Nanobody variants against bacterial serine acetyltransferase

The target is bacterial serine acetyltransferase.

Target sequence: MNWLNIYKEDLIRYNGHCNVFIRIWLFLYRKCCYENSSIFKVFYKIAFRLWSDRRGLEISTANPIGGGIYLGHAYNITINPNTRIGRNCNIHKGVVIGQENRGVRKGVPTIGNEVWIGINAAIVGNITIGDDVLIAPNTYVNRDIPSHSVVYGNPCIIKHRDCATEDYVSNKI

Starting nanobody sequence: QLQLVESGGGLVQAGGSMRLSCAASRNTYDYTVGWHRQAPGKQRELVAKILQEYPNYADSVKGRFTISRDNTKNTVYLQMNSLKVEDTAVYYCAATDSTEDEVYWGQGTQVTVSS

Here is the predicted structure of the unmutated complex.
């Protein structure tokens, strides 16, 4: 996988308005995710960690997020390293994507394409979120969400909506 | 009101293969349909589940089991390969309506893996 192509896909999502912090973060993130050179990979991983720590971005390179990732108000985002996240997703400030340690939902989430995750939303457990899903700010998601849904509240309420992320997930790749 | 009927269980030698079927009384595309198993003396555990086109597997069966669906027959399949004695259990099909917190269960089908 050519990391430069994925990095360019990420930048498309910002339509020329990607600030310097996020531009550097995306560069380091994709470089670390896909670079095969062992000599430089260690250097870039250290740089990535230091850069991420400036804003509390706890996002692992172990399972790369799909191309066209948009980080909105990029502060204090925590994503469990075993999480799978698809293409054209928006992840905003304060989002937690975490592990459930007990019960039928023990494990981590799998998240599809074109998912808009609002400020301070929490997504936990071995659940599946489909494509074209709008998760409102402050939503607690601990159950499966089919494609074409709007999700809000705690406990969350799921409503069907065709084109749920229209006007939210912009400049898609 | 959703009814689930499992079939395909039985006796198989270790290393063998078996396919379970879960036939639903109506369309379950928007349901999470999954297979759970319960061995004697053990708690029921999730084996695999599928929501729309998104499968998910327990670690103990990854690479050996495959869940799939045929929406024209309202049926979800569990293909079990490289079976181990530890896979011996009653296998239950379950469906969860994504917009409601209600779970529908089948009656179960016995799978026995002999050494």
């Amino acid at each position: 996988m050519n990391w430069l192509n994925i990095y360019k896909e990420d930048l498309i999502r910002y339509n020329g308005h990607c600030n310097v912090f996020i531009r550097i973060w995306l560069f380091l993130y994709r470089k670390c995710c896909y670079e095969n050179s062992s000599i430089f990979k260690v250097f870039y991983k250290i740089a990535f960690r230091l850069w991420s720590d400036r804003r509390g971005l706890e996002i692992s390179t172990a399972n790369p997020i799909g191309g066209g990732i948009y980080l909105g108000h990029a502060y204090n985002i925590t994503i469990n390293p075993n999480t799978r996240i698809g293409r054209n997703c928006n992840i905003h400030k304060g989002v937690v994507i975490g592990q459930e340690n007990r019960g039928v939902r023990k494990g981590v989430p799998t998240i599809g394409n074109e998912v808009w995750i609002g400020i301070n939303a929490a997504i936990v457990g071995n659940i599946t979120i489909g494509d074209d899903v709008l998760i409102a700010p402050n939503t607690y998601v601990n159950r499966d969400i089919p494609s074409h849904s709007v999700v809000y509240g705690n406990p969350c309420i799921i409503k069907h909506r065709d084109c749920a992320t229209e006007d939210y997930v912009s400049n898609k790749i | 009101q959703l009814q689930l009927v499992e079939s395909g269980g039985g006796l198989v030698q270790a290393g063998g293969s078996m396919r379970l079927s879960c036939a639903a009384s109506r369309n379950t595309y928007d349901y999470t349909v999954g297979w759970h198993r319960q061995a004697p003396g053990k708690q029921r555990e999730l084996v695999a589940k599928i929501l729309q086109e998104y499968p998910n597997y327990a670690d103990s069966v990854k690479g050996r089991f495959t869940i799939s669906r045929d929406n024209t027959k309202n049926t979800v399949y569990l293909q079990m390969n490289s079976l181990k004695v530890e896979d011996t259990a009653v296998y239950y099909c379950a469906a969860t309506d994504s917009t409601e917190d209600e779970v529908y269960w089948g009656q179960g089908t016995q799978v026995t893996v002999s050494s």

All structures and binding outcomes here are computed predictions, and none comes from an assay.

Round 1 changes the binder's serine 98 (numbered sequentially along the chain) to aspartate. Carrying this CDR3 substitution, the binder is predicted to bind worse than the starting design, which remains the running best. Ser98 hydrogen bonds through its backbone to the target's Arg143 and rests against Pro146. The aspartate variant has no reliable modelled pose, so repulsion from the target's nearby Asp144 is only a possible cause.

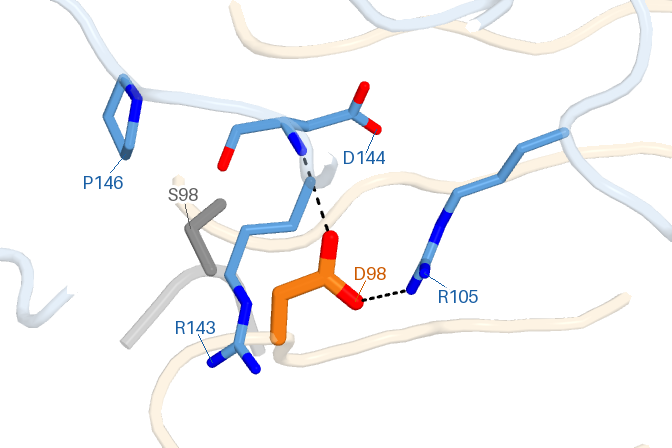
Serine 98 to aspartate, with the old side chain in gray, the new one in orange and the target's Arg105, Arg143, Asp144 and Pro146 in blue. Each close-up shows one of several predicted models, with close polar atoms joined by dashes; some don't hold up in repeat predictions, and the text doesn't count them.

In round 2, if asparagine 56 to lysine is introduced into CDR2, binding is predicted to improve greatly. Asn56 hydrogen bonds only to the target's Asn126. Lysine keeps that partner, adds hydrogen bonds to Thr110 and the backbone of Val108 and Ile127, and lies against Thr110 and Asn126. Its length probably brings the charged amine within reach of backbone carbonyls in these target loops. Elsewhere, the binder's Ser98 trades contact with the target's Pro146 for a hydrogen bond to the Asp144 backbone, and the binder's Thr99 eases away from the target's Ile158. The Lys56 variant becomes the running best.

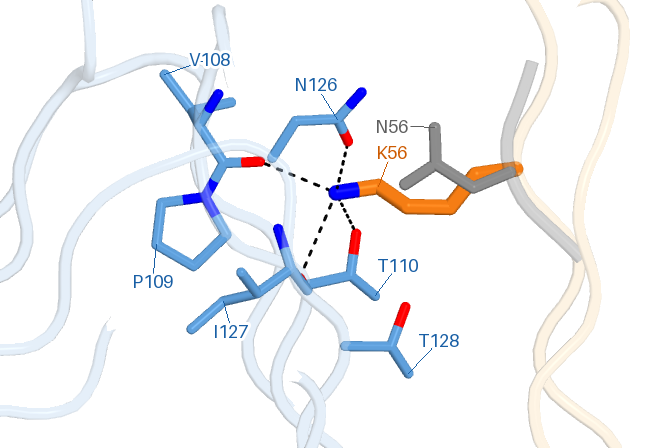
Asparagine 56 to lysine, beside the target's Val108, Thr110, Asn126 and Ile127.

For round 3, lysine 56 to threonine, the affinity prediction is a large decline from the running best. Threonine only grazes the target's Thr110, Asn126 and Thr128, and the lysine's hydrogen bonds are gone. A polar group apparently does little here on so short a side chain.

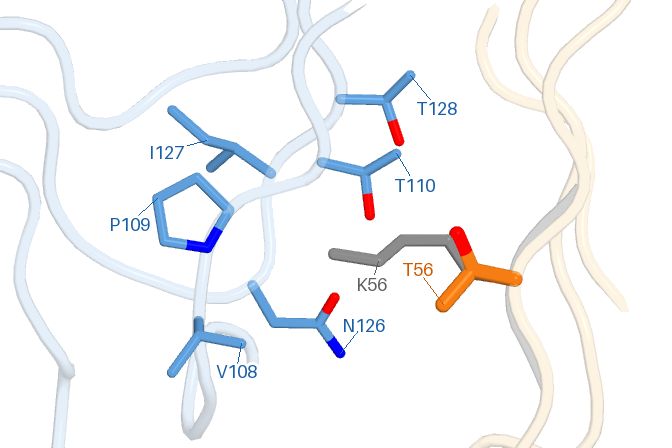
Lysine 56 to threonine, with the target's Thr110, Asn126 and Thr128.

Carrying tyrosine 54 to isoleucine in round 4, the binder is expected to bind worse than the running best. Tyr54, in CDR2, lies across the target's Gly112, Thr128, Gly130 and Asp131 and hydrogen bonds to Asp131. Isoleucine reaches only Thr128 and Gly130. Glycines leave the target's backbone exposed, which may suit a flat ring better than a branched side chain.

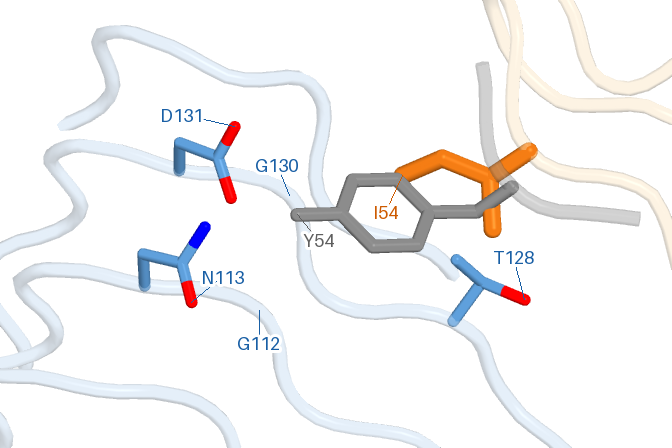
Tyrosine 54 to isoleucine, with the target's Gly112, Thr128, Gly130 and Asp131.

In round 5, if aspartate 30 to tyrosine is introduced into CDR1, predicted binding stays about the same. Aspartate brushes the target's Pro146, whereas tyrosine settles against it. Aromatic rings often pair well with proline, but this contact brings no evident benefit, and Asp30 is kept.

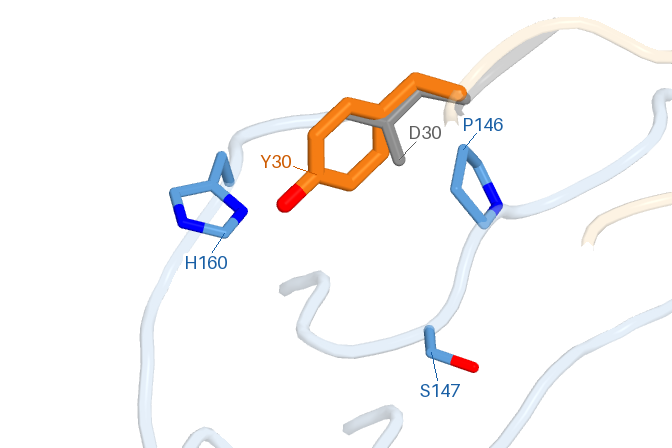
Aspartate 30 to tyrosine, near the target's Pro146, Ser147 and His160.

For round 6, threonine 32 to lysine, predicted affinity falls far below that of the running best. Thr32, in CDR1, sits against the target's Asp144 and hydrogen bonds to it. Although lysine offers the complementary charge, the variant cannot be placed on the target with confidence. It may be too long for this spot, where the binder's Lys49 already forms a salt bridge with that aspartate.

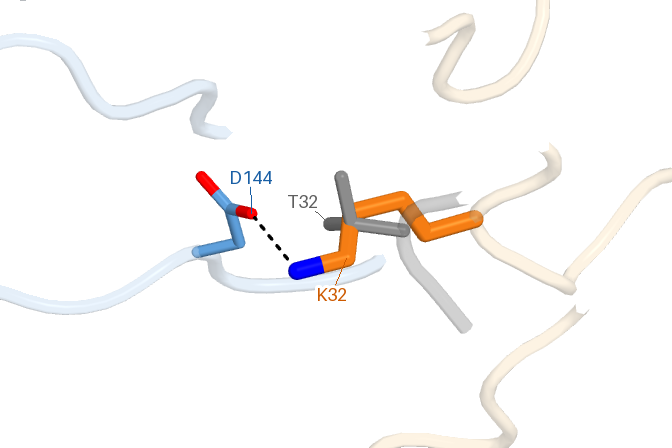
Threonine 32 to lysine, beside the target's Asp144.

Carrying threonine 99 to glutamate in round 7, the binder is predicted to bind worse than the running best. Thr99, in CDR3, only skims the target's Arg143 and Ile158, while glutamate makes a backbone hydrogen bond to Arg143. The binder's Ser98 and Asp101 also gain, respectively, contact with the target's Pro146 and a salt bridge with its Arg105. These gains do not explain the decline.

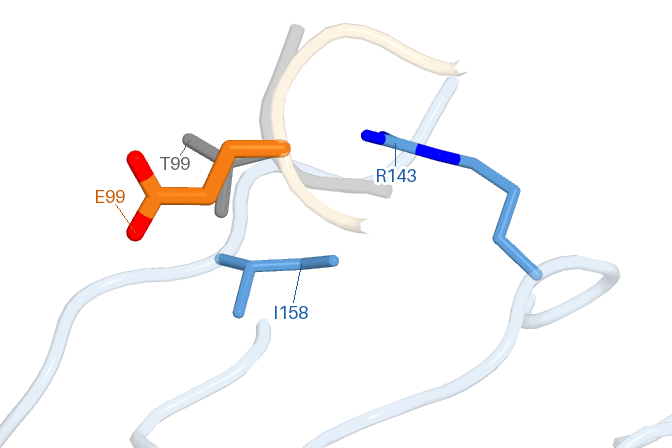
Threonine 99 to glutamate, with the target's Arg143 and Ile158.

In round 8, if tyrosine 54 to glutamate is introduced, binding is expected to weaken sharply. No dependable pose emerges for this variant. A plausible reading is that it gives up the ring that covers the target's Gly112 and Gly130 while bringing a negative charge close to Asp131.

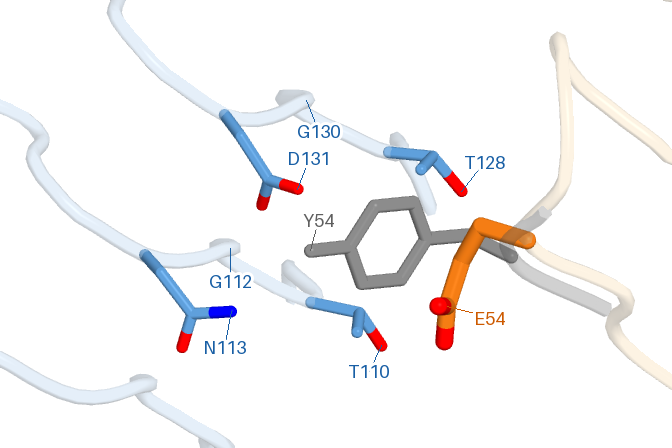
Tyrosine 54 to glutamate, near the target's Gly112, Thr128, Gly130 and Asp131.

For round 9, threonine 32 to histidine, the affinity prediction is a steep drop from the running best. The modelled complex is too uncertain to show what replaces threonine's hydrogen bond to the target's Asp144. Taken with the lysine result, this suggests that the position has room only for a small side chain.

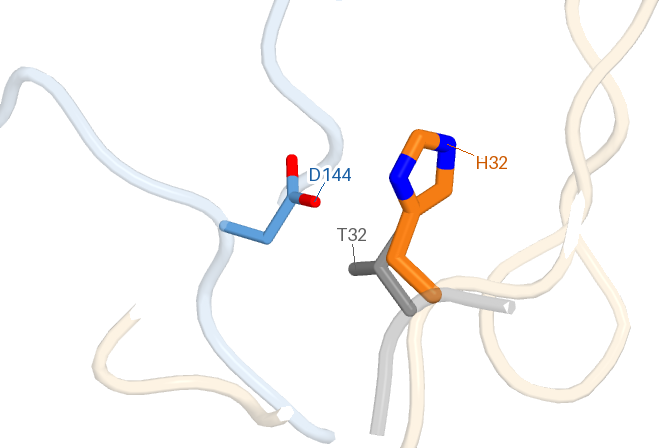
Threonine 32 to histidine, beside the target's Asp144.

Carrying tyrosine 54 to methionine in round 10, the binder has weaker computed binding than the running best. Like isoleucine, methionine touches the target's Thr128 and Gly130 but misses Gly112 and Asp131. The binder's Leu51 and Gln52 also lose their packing against the target's Thr128 and Ser147, respectively. Hydrophobic bulk alone seems unable to stand in for the ring and its hydroxyl.

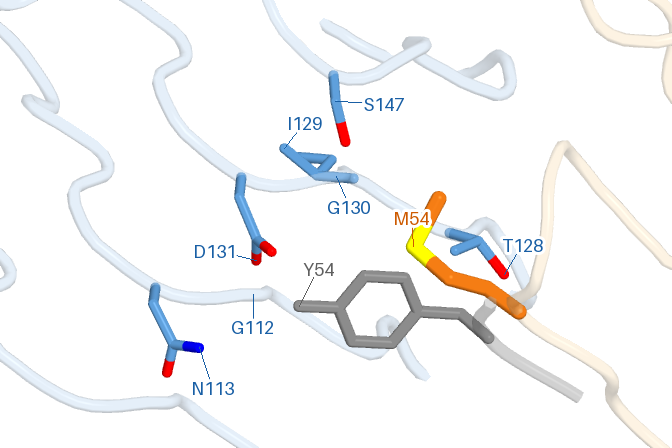
Tyrosine 54 to methionine, with the target's Gly112, Thr128, Gly130, Asp131 and Ser147.

In round 11, if serine 98 to threonine is introduced, binding is predicted to weaken. Threonine keeps the backbone hydrogen bond to the target's Arg143 and presses against Asp144 and Pro146, but loses serine's hydrogen bond to the Asp144 backbone. The binder's Thr99 gains a backbone hydrogen bond to the target's Arg143, and its Asp101 a salt bridge with the target's Arg105. The added methyl may turn the hydroxyl away from its partner, at a cost these gains do not cover.

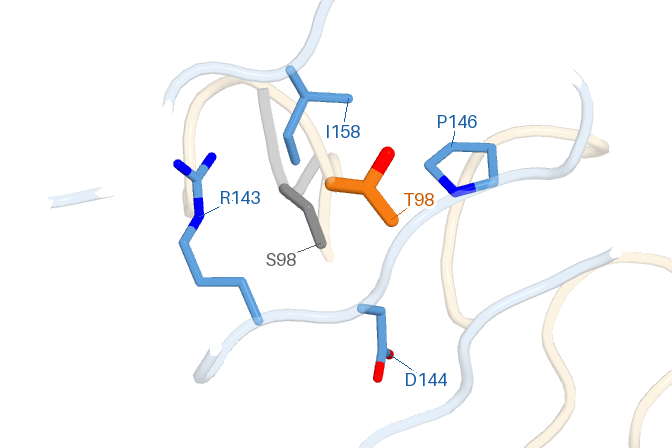
Serine 98 to threonine, with the target's Arg143, Asp144 and Pro146.

For round 12, tyrosine 54 to arginine, computed affinity declines greatly from the running best. Arginine could in principle pair with the target's Asp131, but no trustworthy pose is found. The likely cost is the loss of tyrosine's broad fit over that residue, Gly112, Thr128 and Gly130.

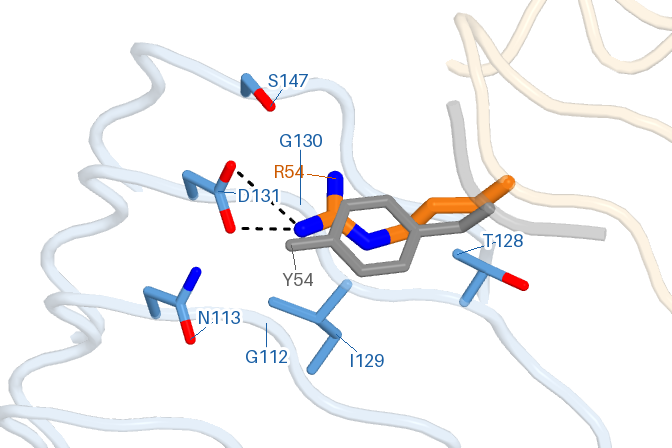
Tyrosine 54 to arginine, near the target's Gly112, Thr128, Gly130 and Asp131.

Carrying leucine 51 to isoleucine in round 13, the binder is expected to bind worse than the running best. Both side chains at this CDR2 position contact the target's Thr128, Asp144 and Pro146. However, the binder's Tyr54 loses its packing against the target's Gly112 and Asp131, while gaining a hydrogen bond to Ser147. The binder's Ser98 exchanges its bond to the target's Asp144 backbone for contact with Pro146, and the binder's Asp101 gains a salt bridge with the target's Arg143. Branching closer to the backbone may shift the neighbouring residues into a poorer arrangement.

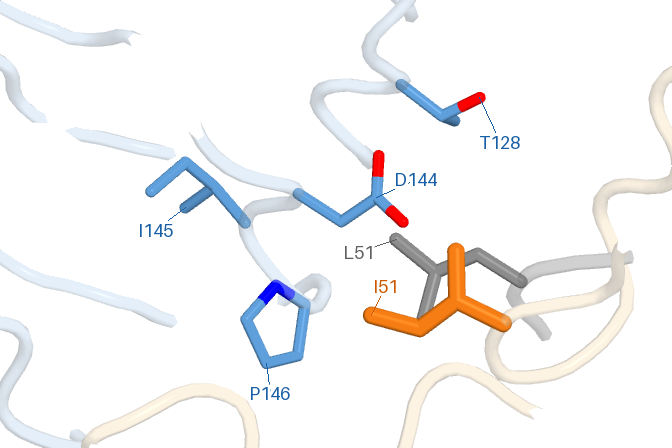
Leucine 51 to isoleucine, with the target's Thr128, Asp144 and Pro146.

In round 14, if valine 103 to aspartate is introduced into CDR3, binding is predicted to improve. Neither residue makes lasting contact with the target, so the contacts offer no explanation. Asp103 joins Lys56 in the running best.

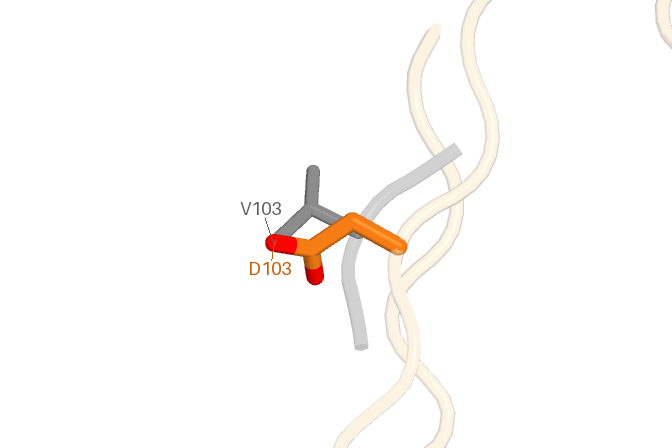
Valine 103 to aspartate, with no target residue close enough to be drawn.

For round 15, tyrosine 54 to arginine in the design that now has Asp103, the affinity prediction is a large decline from the running best. This time arginine is modelled in a salt bridge with the target's Asp131 and against Thr128, but it leaves Gly112 and Gly130 uncovered. Charge pairing appears to be a poor exchange for the fit of the tyrosine ring.

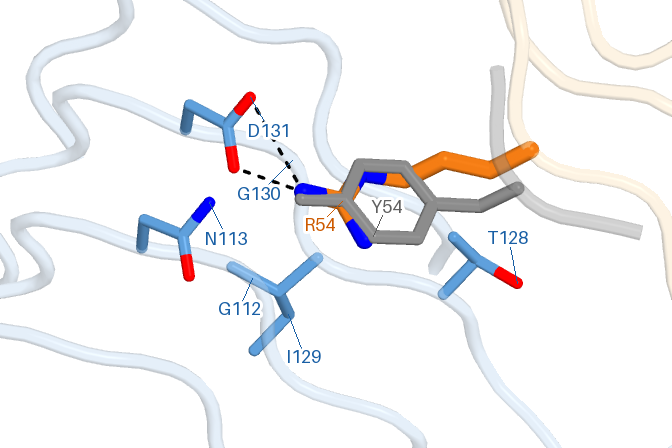
Tyrosine 54 to arginine, with the target's Gly112, Thr128, Gly130 and Asp131.

Carrying threonine 99 to tryptophan in round 16, the binder is predicted to bind better than the running best. Threonine hardly reaches the target's Ile158. Tryptophan spreads over Pro146 and the strand residues Ile158, Lys159 and His160, and hydrogen bonds to Ser149. The binder's Ser98 also regains contact with the target's Pro146. The large indole probably helps by covering surface that threonine leaves open while supplying a hydrogen bond donor. Trp99 is carried forward.

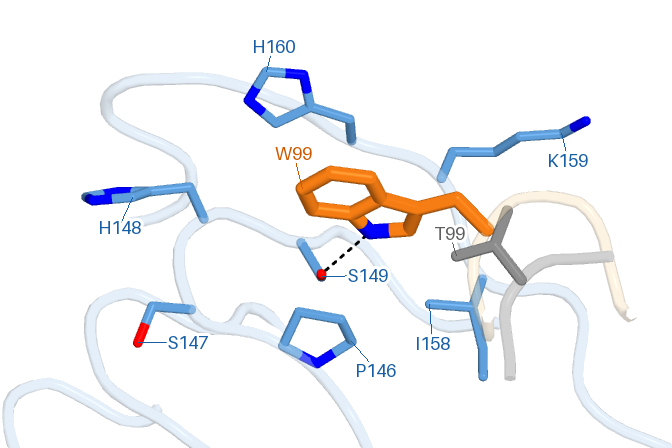
Threonine 99 to tryptophan, with the target's Pro146, Ser149, Ile158, Lys159 and His160.

In round 17, if lysine 56 to isoleucine is introduced, binding is expected to weaken greatly. The variant's position on the target is uncertain, but a hydrocarbon side chain cannot reproduce lysine's hydrogen bonds to the target's Val108, Thr110, Asn126 and Ile127. Together with asparagine and threonine, it points to a need for both reach and a donor at the tip.

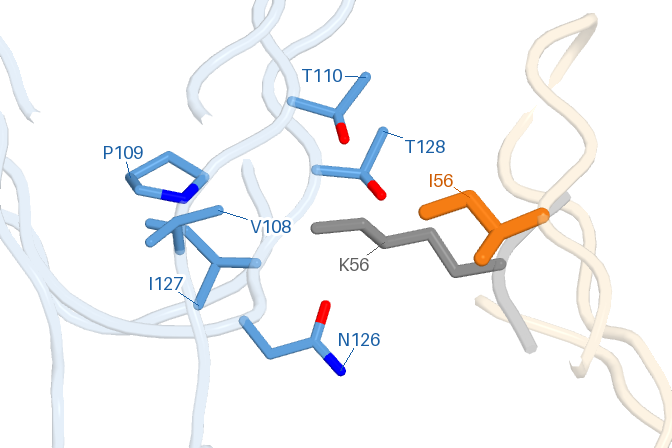
Lysine 56 to isoleucine, beside the target's Val108, Thr110, Asn126 and Ile127.

For round 18, aspartate 30 to tyrosine in the design that now has Asp103 and Trp99, predicted affinity shows no real departure from the running best. Tyrosine again turns a glancing contact with the target's Pro146 into a close one. Meanwhile, the binder's Gln52 and Tyr54 lose contact with the target's Pro146 and Gly130, respectively, and its Lys56 rests against the target's Ile127 instead of hydrogen bonding to it. Gains and losses may cancel, and Asp30 stays.

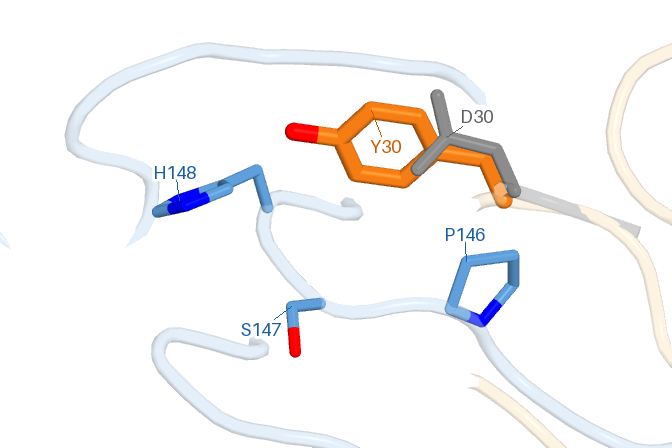
Aspartate 30 to tyrosine, near the target's Pro146, Ser147 and His148.

The best design overall combines asparagine 56 to lysine, valine 103 to aspartate and threonine 99 to tryptophan. It is predicted to bind far better than the starting design, and its interface is modelled with confidence.

Final nanobody sequence: QLQLVESGGGLVQAGGSMRLSCAASRNTYDYTVGWHRQAPGKQRELVAKILQEYPKYADSVKGRFTISRDNTKNTVYLQMNSLKVEDTAVYYCAATDSWEDEDYWGQGTQVTVSS

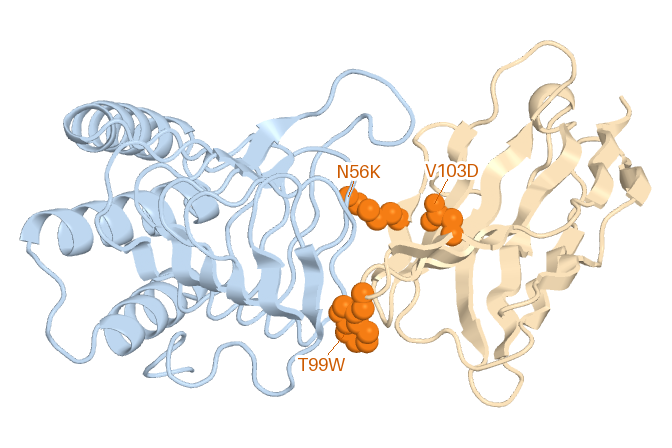
The whole final complex, with the target in pale blue, the binder in pale orange and the side chains that differ from the start as orange spheres.

Against this target, the predictions favor a binder whose CDR2 fits closely to the target's loops. They call for lysine at position 56, long enough to hydrogen bond with the target's Val108, Thr110, Asn126 and Ile127, and tyrosine at position 54, to cover the target's Gly112 and Gly130 and bond to Asp131. Leucine is preferred to isoleucine at position 51. The binder's Lys49 pairs with the target's Asp144, and its Gln52 hydrogen bonds to the target's Ser147, although neither position is varied here.

In the other binder loops, the predictions favor small hydroxyl side chains beside the target's Asp144, namely threonine at position 32 and serine at position 98, and a large aromatic tryptophan at position 99 against the target's strand from Ile158 to His160. Aspartate is preferred to valine at position 103 for reasons the contacts do not show, and tyrosine at position 30 makes little difference. The substitutions to avoid are those that shorten position 56, enlarge positions 32 or 98, put glutamate at position 99, or replace Tyr54 with an aliphatic or, especially, a charged side chain.